Researcher: A phenylalanine sits on a strand flanked by helices at our site on phosphopantetheine adenylyltransferase from Listeria welshimeri serovar 6b. The target sequence is MGNKIAVIPGTFDPITNGHLDIIERAAKIFDVLYVAVLNNSSKKPLFTVEERMEMIKQVTAHLPNVAVESASGLTVDYAAKRGATAIVRGLRAVSDFEYEMQIASMNRTLNAEIETFFVMTNTKYSFLSSSMVKEVAQYQGDISELVPEMVNRAIQVKFNK

The 63-residue minibinder starts as HIKYTILEEETYIRNGLITHEYLIRDNNGVEYYLVIIEYELYDTIDFIDAKTKELVIRFYGIK

Backbone model:
């Protein structure tokens, strides 16, 4: 069997414990795991690409086979550039599986050499999203169990300046 | 660098579903059962630690 290289794409604004769970589990299986911070959105993110990349680097520092990069354009093109054969995406228990299947089918049409795989999040994170984290924090709710400690601190800085 | 060696393989039908089962070993000596089940719209691909019998990760691949 050859080298196994995968990409986990996302906005990660910010990374949550749900994202980290999937990254940690996938890191056990692949030789190299690229966590690709997408820089394609017209939405105004809470954190800059650089801030998001730094947070991910810190919380994944214990995983020697994880590399963190920014990516723009088509995810399949980025994956091909890195020699990846797999794109790994997380699904929440109530997530839009039909929508994600459509995106995976489009990616296969764009590059048949790259397969999209889904991983269900741990059930305790099934309702967890970056948007939920930001909303809870905006209303001064406790997010300490939803994100890594350093991410919790970074969010507090953004909302309490 | 992780490289897998296939130690055993079997394909069979269980509950009407084509099931592929492999015993694989990585270059650190860690063994997994790799179980692939073909469903109508997707496949499941399980990596199960052969020593602990715990599911490490389940992937869903679309058809």
């Amino acid at each position: 069997m050859g080298n196994k290289i995968a990409v986990i794409p996302g906005t990660f604004d910010p990374i949550t414990n749900g994202h980290l769970d999937i990254i940690e589990r996938a890191a056990k299986i692949f030789d190299v795991l690229y966590v690709a911070v997408l820089n394609n959105s017209s939405k105004k993110p809470l954190f800059t690409v650089e801030e998001r990349m730094e947070m991910i680097k810190q919380v994944t520092a214990h995983l020697p086979n994880v590399a963190v990069e920014s990516a723009s354009g088509l995810t399949v093109d980025y994956a091909a550039k890195r020699g990846a054969t797999a794109i790994v995406r997380g699904l929440r228990a109530v997530s839009d599986f039909e929508y994600e299947m459509q995106i995976a089918s489009m990616n296969r049409t764009l590059n048949a050499e790259i397969e999209t795989f889904f991983v269900m999040t741990n059930t305790k994170y099934s309702f967890l999203s970056s948007s939920m984290v930001k909303e809870v924090a905006q209303y001064q709710g406790d997010i300490s169990e939803l994100v890594p400690e350093m991410v919790n601190r970074a969010i507090q800085v953004k909302f309490n300046k | 660098h992780i490289k897998y060696t296939i130690l055993e393989e079997e394909t069979y039908i269980r509950n009407g579903l084509i099931t592929h089962e492999y015993l694989i070993r990585d270059n650190n000596g860690v063994e997994y059962y790799l179980v692939i089940i073909e469903y109508e719209l997707y496949d499941t691909i399980d990596f199960i630690d052969a020593k602990t019998k715990e599911l490490v990760i389940r992937f869903y691949g679309i058809k």

Modeller: All structures and binding effects here are predictions, and experiments might show otherwise. Each mutant alters the template, our best binder so far. The starting design has no reliable placement on the target, so its residues have no assignable contacts.

Researcher: How would you categorise leucine 41 to isoleucine in a loop, with isoleucine 57 to valine and phenylalanine 59 to isoleucine in strand 5?

Modeller: As affinity-reducing, in the prediction. Both strand residues shrink, but neither design docks reliably, so contacts cannot explain it.

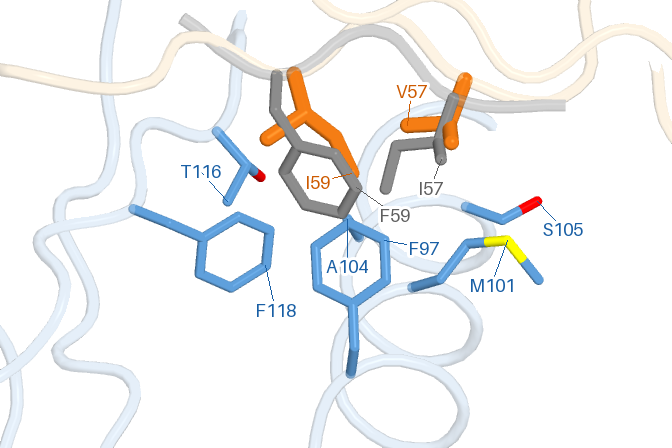
Phenylalanine 59 to isoleucine and isoleucine 57 to valine, old side chains gray and new orange, with target residues including Phe97, Met101 and Phe118 in blue. The close-ups each come from a single predicted structure, whose polar contacts are dashed; the text counts only contacts that most of the models share.

Researcher: Does arginine 58 to glutamate, in strand 5, make a weaker binder?

Modeller: Yes, it is predicted to be weaker. The charge reverses, with no settled pose to show why that matters.

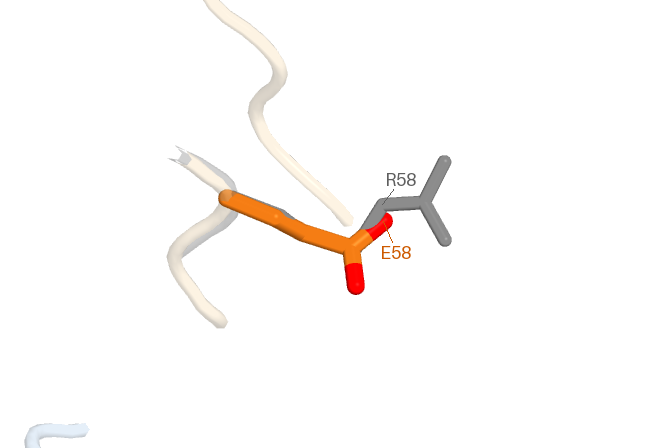
Arginine 58 to glutamate, with no target residue near enough to draw.

Researcher: Would phenylalanine 47 to isoleucine in strand 4, with isoleucine 57 and phenylalanine 59 both to tyrosine, be a gain or a loss?

Modeller: A computed loss. Strand 5 acquires two hydroxyls, but their surroundings remain uncertain.

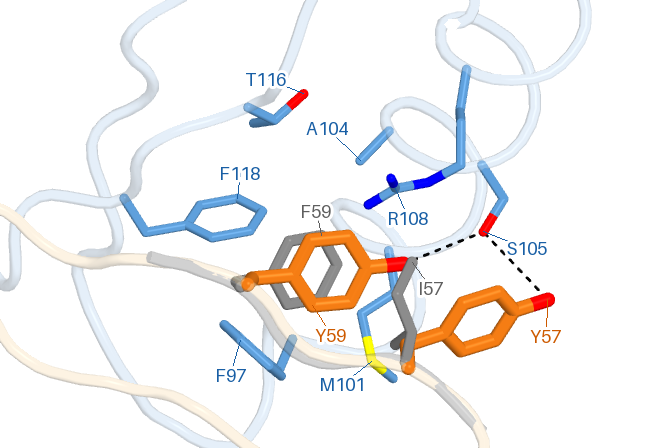
Phenylalanine 59 and isoleucine 57 to tyrosine, with target Phe97, Met101 and Phe118.

Researcher: Is histidine 1 to glutamate, at the binder's tip, going to bind worse?

Modeller: No, about equally in the model, and still without a dependable pose. The template stays.

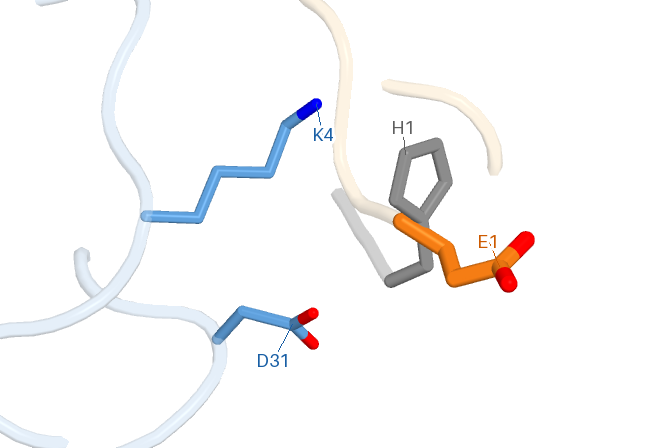
Histidine 1 to glutamate, with target Lys4 and Asp31.

Researcher: Do arginine 58 to tryptophan, tyrosine 60 to glutamate and lysine 63 to aspartate, along strand 5 and the tail, make the binder stickier?

Modeller: No, less sticky by prediction. That end becomes much more negative, though no trustworthy contacts link this to the result.

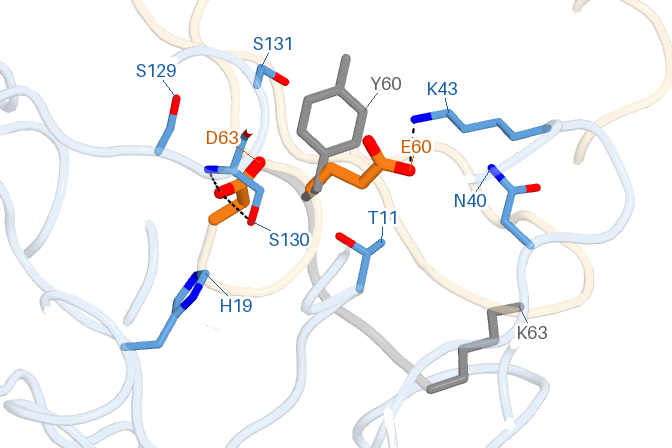
Tyrosine 60 to glutamate and lysine 63 to aspartate, with target His19, Lys43 and Ser130.

Researcher: Say whether phenylalanine 47 to leucine alone raises binding.

Modeller: It doesn't; it lowers predicted binding. The ring may matter, but the placement is too uncertain to tell how.

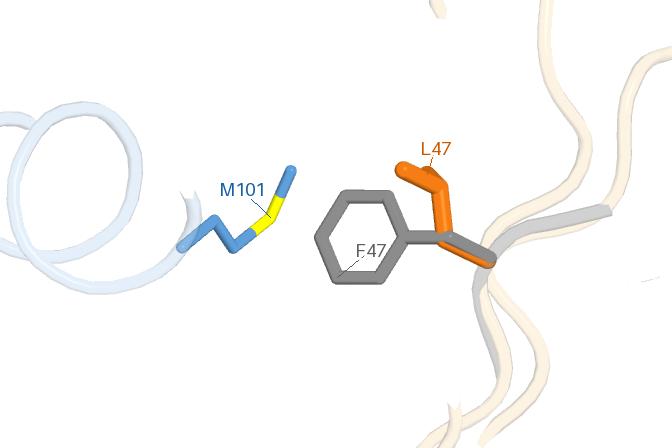
Phenylalanine 47 to leucine, with target Met101.

Researcher: Categorise glycine 61 to lysine, in strand 5.

Modeller: Strongly affinity-enhancing in the model, and this becomes the template. The binder now has a well-defined pose, with its Lys61 against target Glu115 and Phe117. Lysine's long hydrocarbon stem probably covers the ring, and replacing glycine may steady the strand, apparently outweighing the like charge of nearby target Arg108.

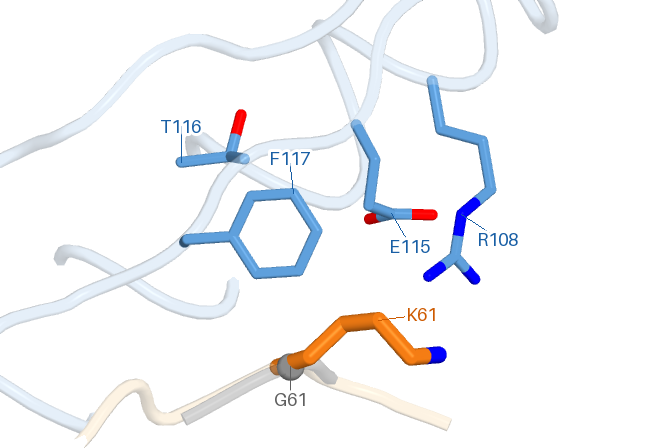
Glycine 61 to lysine, with target Arg108, Glu115 and Phe117.

Researcher: Does lysine 61 to proline, replacing that contact with target Glu115 and Phe117, weaken the binder?

Modeller: Yes, it is predicted to be far weaker, and the pose becomes uncertain. Proline lacks both lysine's reach and a backbone amide hydrogen, so it probably suits this strand poorly.

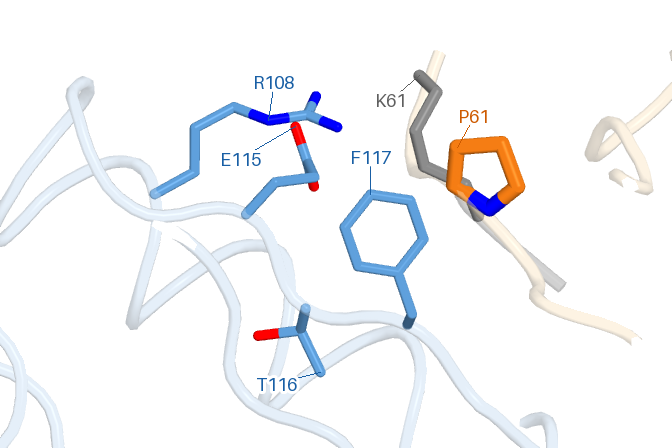
Lysine 61 to proline, with target Arg108, Glu115 and Phe117.

Researcher: Binder His1 grazes target Asp31, and Tyr4, in binder strand 1, hydrogen-bonds to the backbone of target Ile29. Would histidine 1 to serine with tyrosine 4 to arginine be a gain or a loss?

Modeller: A predicted gain, and both are carried forward. Binder Arg4 keeps the hydrogen bond and lies against target Met1, which binder Phe47 stops touching. Binder Ser1 only brushes target Asn3 and Asp31. The rearranged packing may help, but neither mutation is tested alone.

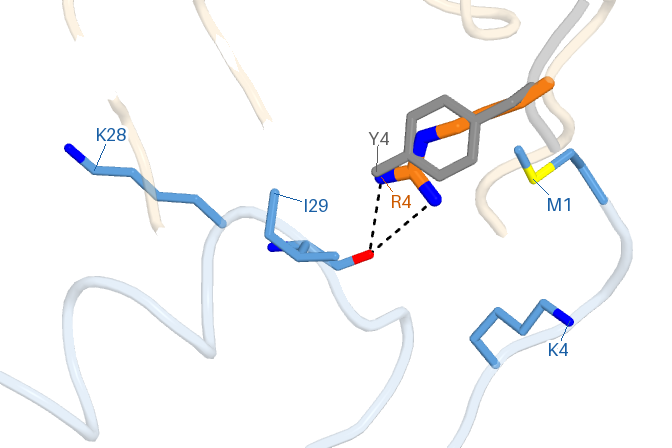
Tyrosine 4 to arginine, with target Met1, Lys28 and Ile29.

Researcher: Binder Arg4 touches target Met1 and Ile29, while binder Ile57 nestles among target Arg25, Ala26, Ile29 and Val119. Is arginine 4 to tyrosine with isoleucine 57 to alanine going to bind worse?

Modeller: Yes, far worse by prediction, with no reliable pose. Alanine plausibly leaves a hollow between the target's helix and strand, though the two mutations' effects aren't separated.

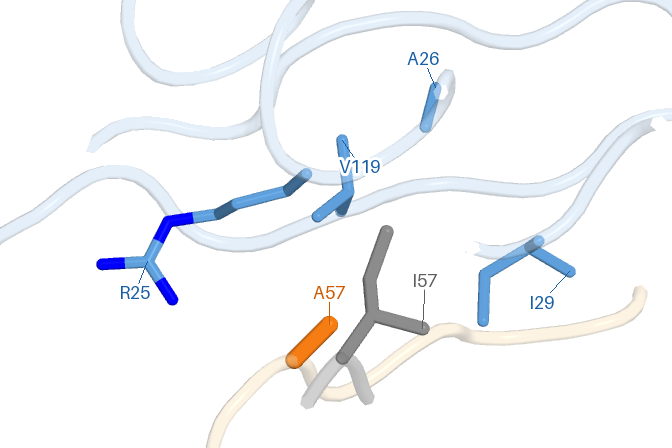
Isoleucine 57 to alanine, with target Arg25, Ala26, Ile29 and Val119.

Researcher: Take tyrosine 60 to phenylalanine, lysine 61 to tyrosine and isoleucine 62 to aspartate. Binder Tyr60 pairs backbones with target Phe118 and touches it and Met120. Binder Lys61 covers target Glu115 and Phe117, and binder Ile62 meets target Met101, Ala104, Ser105 and Arg108. Is this mutant stickier?

Modeller: No, much less sticky in the model, and it no longer docks convincingly. Putting aspartate against a partly nonpolar helix face could be costly, but any of the three may contribute.

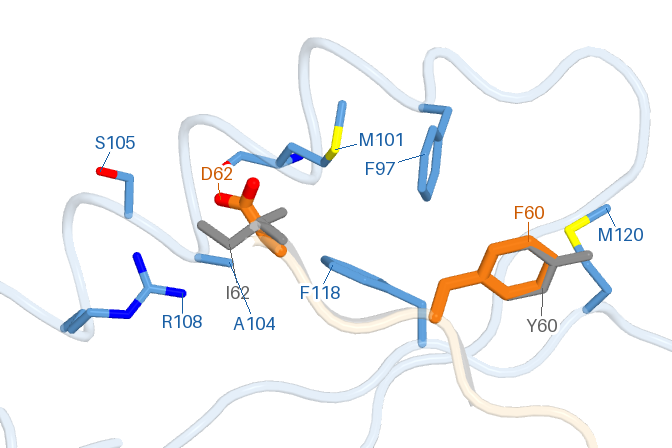
Tyrosine 60 to phenylalanine and isoleucine 62 to aspartate, with target Met101, Arg108, Phe118 and Met120.

Researcher: Tyr32, in binder strand 3, skims target Lys28, and binder Val56 rests on it. Say whether tyrosine 32 to aspartate and valine 56 to glutamate, again with lysine 61 to tyrosine, raise binding.

Modeller: They don't; computed binding falls sharply and the pose is unresolved. Acids near a lysine evidently guarantee nothing. Binder Tyr61 recurs from the previous mutant, which makes it a suspect without isolating it.

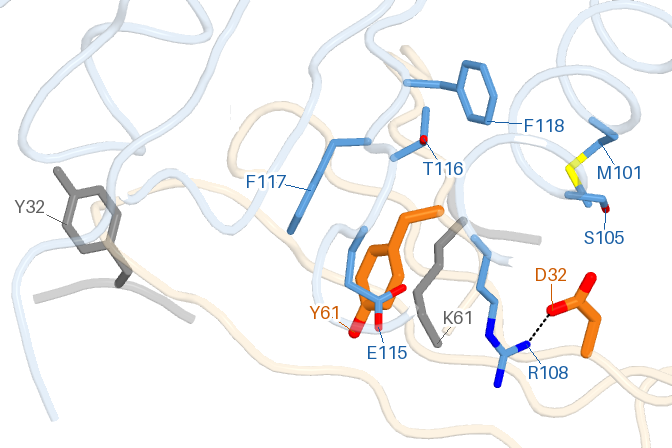
Lysine 61 to tyrosine and tyrosine 32 to aspartate, with target Arg108, Glu115 and Phe117.

Researcher: Categorise arginine 4 to tyrosine, beside target Met1 and Ile29, with glutamate 9 to glutamine, a strand 1 position with no lasting target contact.

Modeller: Affinity-reducing, as modelled. Binder Tyr4 keeps the bond to target Ile29's backbone but misses Met1, while binder Gln9 still has no steady partner. Lost packing could explain it, though both mutations also alter charge.

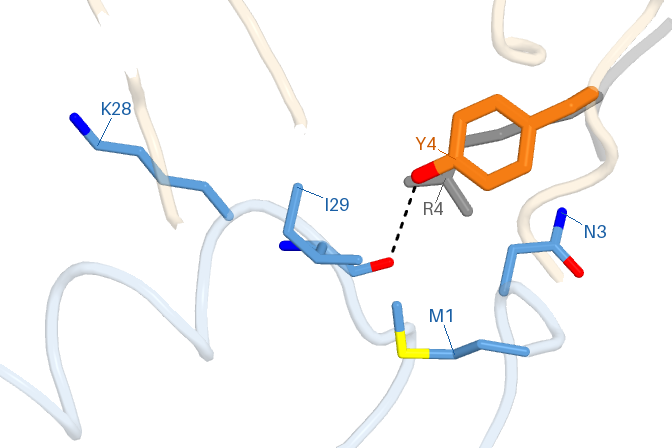
Arginine 4 to tyrosine, with target Met1, Lys28 and Ile29.

Researcher: Binder Leu41 just reaches target Met101, and binder Ile57 sits between target Ile29 and Val119. Do leucine 41 to aspartate and isoleucine 57 to leucine make a weaker binder?

Modeller: Yes, a far weaker one is expected, with no clear placement. A charge beside methionine may be unfavorable, or leucine's different branching may fit the pocket poorly.

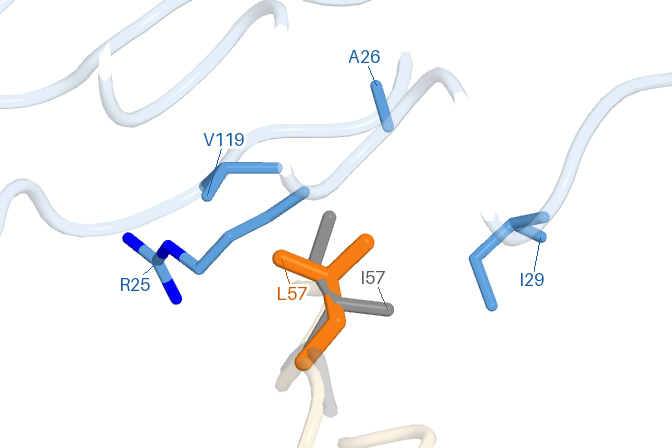
Isoleucine 57 to leucine, with target Arg25, Ala26, Ile29 and Val119.

Researcher: Consider isoleucine 24 to leucine, phenylalanine 47 to tryptophan and lysine 63 to arginine. In the binder, strand 2's Ile24 has no steady contact, Phe47 leans on target Ile29, and Lys63's backbone hydrogen-bonds to target Arg108. Gain or loss?

Modeller: A predicted gain, and all three enter the template. Binder Leu24 reaches target Met1, binder Trp47 stays on target Ile29, and binder Arg63 only grazes target Arg108. Added nonpolar packing is a plausible reason, but the credit can't be divided.

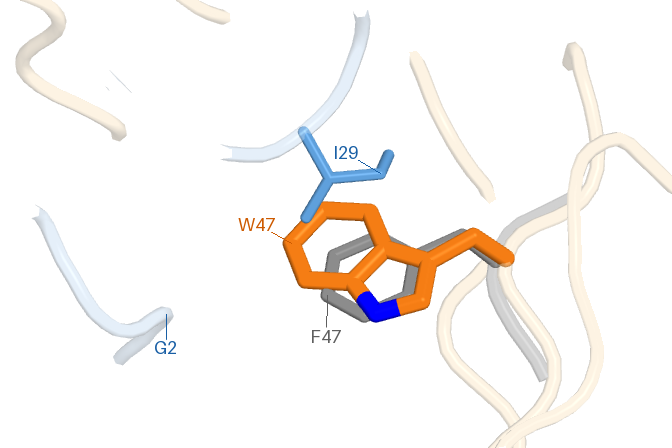
Phenylalanine 47 to tryptophan, with target Gly2 and Ile29.

Researcher: Tyr22, in binder strand 2, has no regular target partner, and binder Lys61 still lies on target Glu115 and Phe117, near Arg108. Is tyrosine 22 to isoleucine with lysine 61 to histidine going to bind worse?

Modeller: Yes, worse in the prediction. Binder His61 keeps that packing and adds a hydrogen bond to target Glu115. However, binder Tyr60 loses target Phe97, and binder Ile62 stops packing against target Ser105 and Arg108. Those losses may outweigh the new bond, whichever mutation causes them.

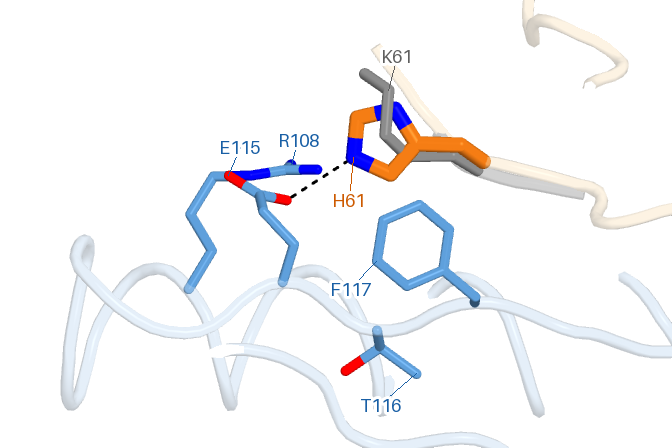
Lysine 61 to histidine, with target Arg108, Glu115 and Phe117.

Researcher: Which design is best overall?

Modeller: The template carrying Ser1, Arg4, Leu24, Trp47, Lys61 and Arg63, predicted to bind far better than the start, with a confidently modelled interface: SIKRTILEEETYIRNGLITHEYLLRDNNGVEYYLVIIEYELYDTIDWIDAKTKELVIRFYKIR

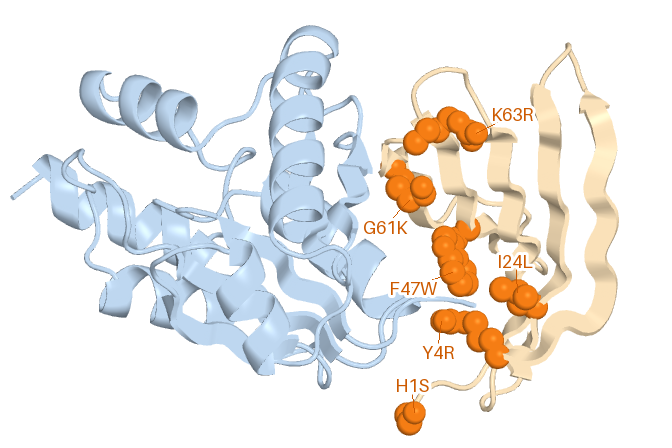
The final complex, target pale blue and binder pale orange, with side chains that differ from the start as orange spheres.

Researcher: What does this target want from a binder?

Modeller: The predictions favor an interface carried by binder strand 5, whose Tyr60 pairs backbones with target Phe118 and touches Phe97 and Met120. Nonpolar side chains flank it: binder Ile57 by target Ile29 and Val119, binder Phe59 on target Phe30, Val88, Phe117 and Val119, and binder Ile62 against the target helix bearing Met101. At binder position 61, over target Glu115 and Phe117, they favor long, flexible lysine, the one improvement traced to a single mutation.

Around that strand, they favor binder Arg4 bonding to target Ile29's backbone, an aromatic ring at binder position 47 against the same residue, and binder Leu24 by target Met1, though these preferences rest largely on combined mutations. They disfavor glycine or proline at binder position 61. With less certainty about each mutation, they also disfavor tyrosine or histidine there, shrinking or reshaping binder Ile57, and acids replacing the nonpolar contacts at binder positions 41, 56 and 62.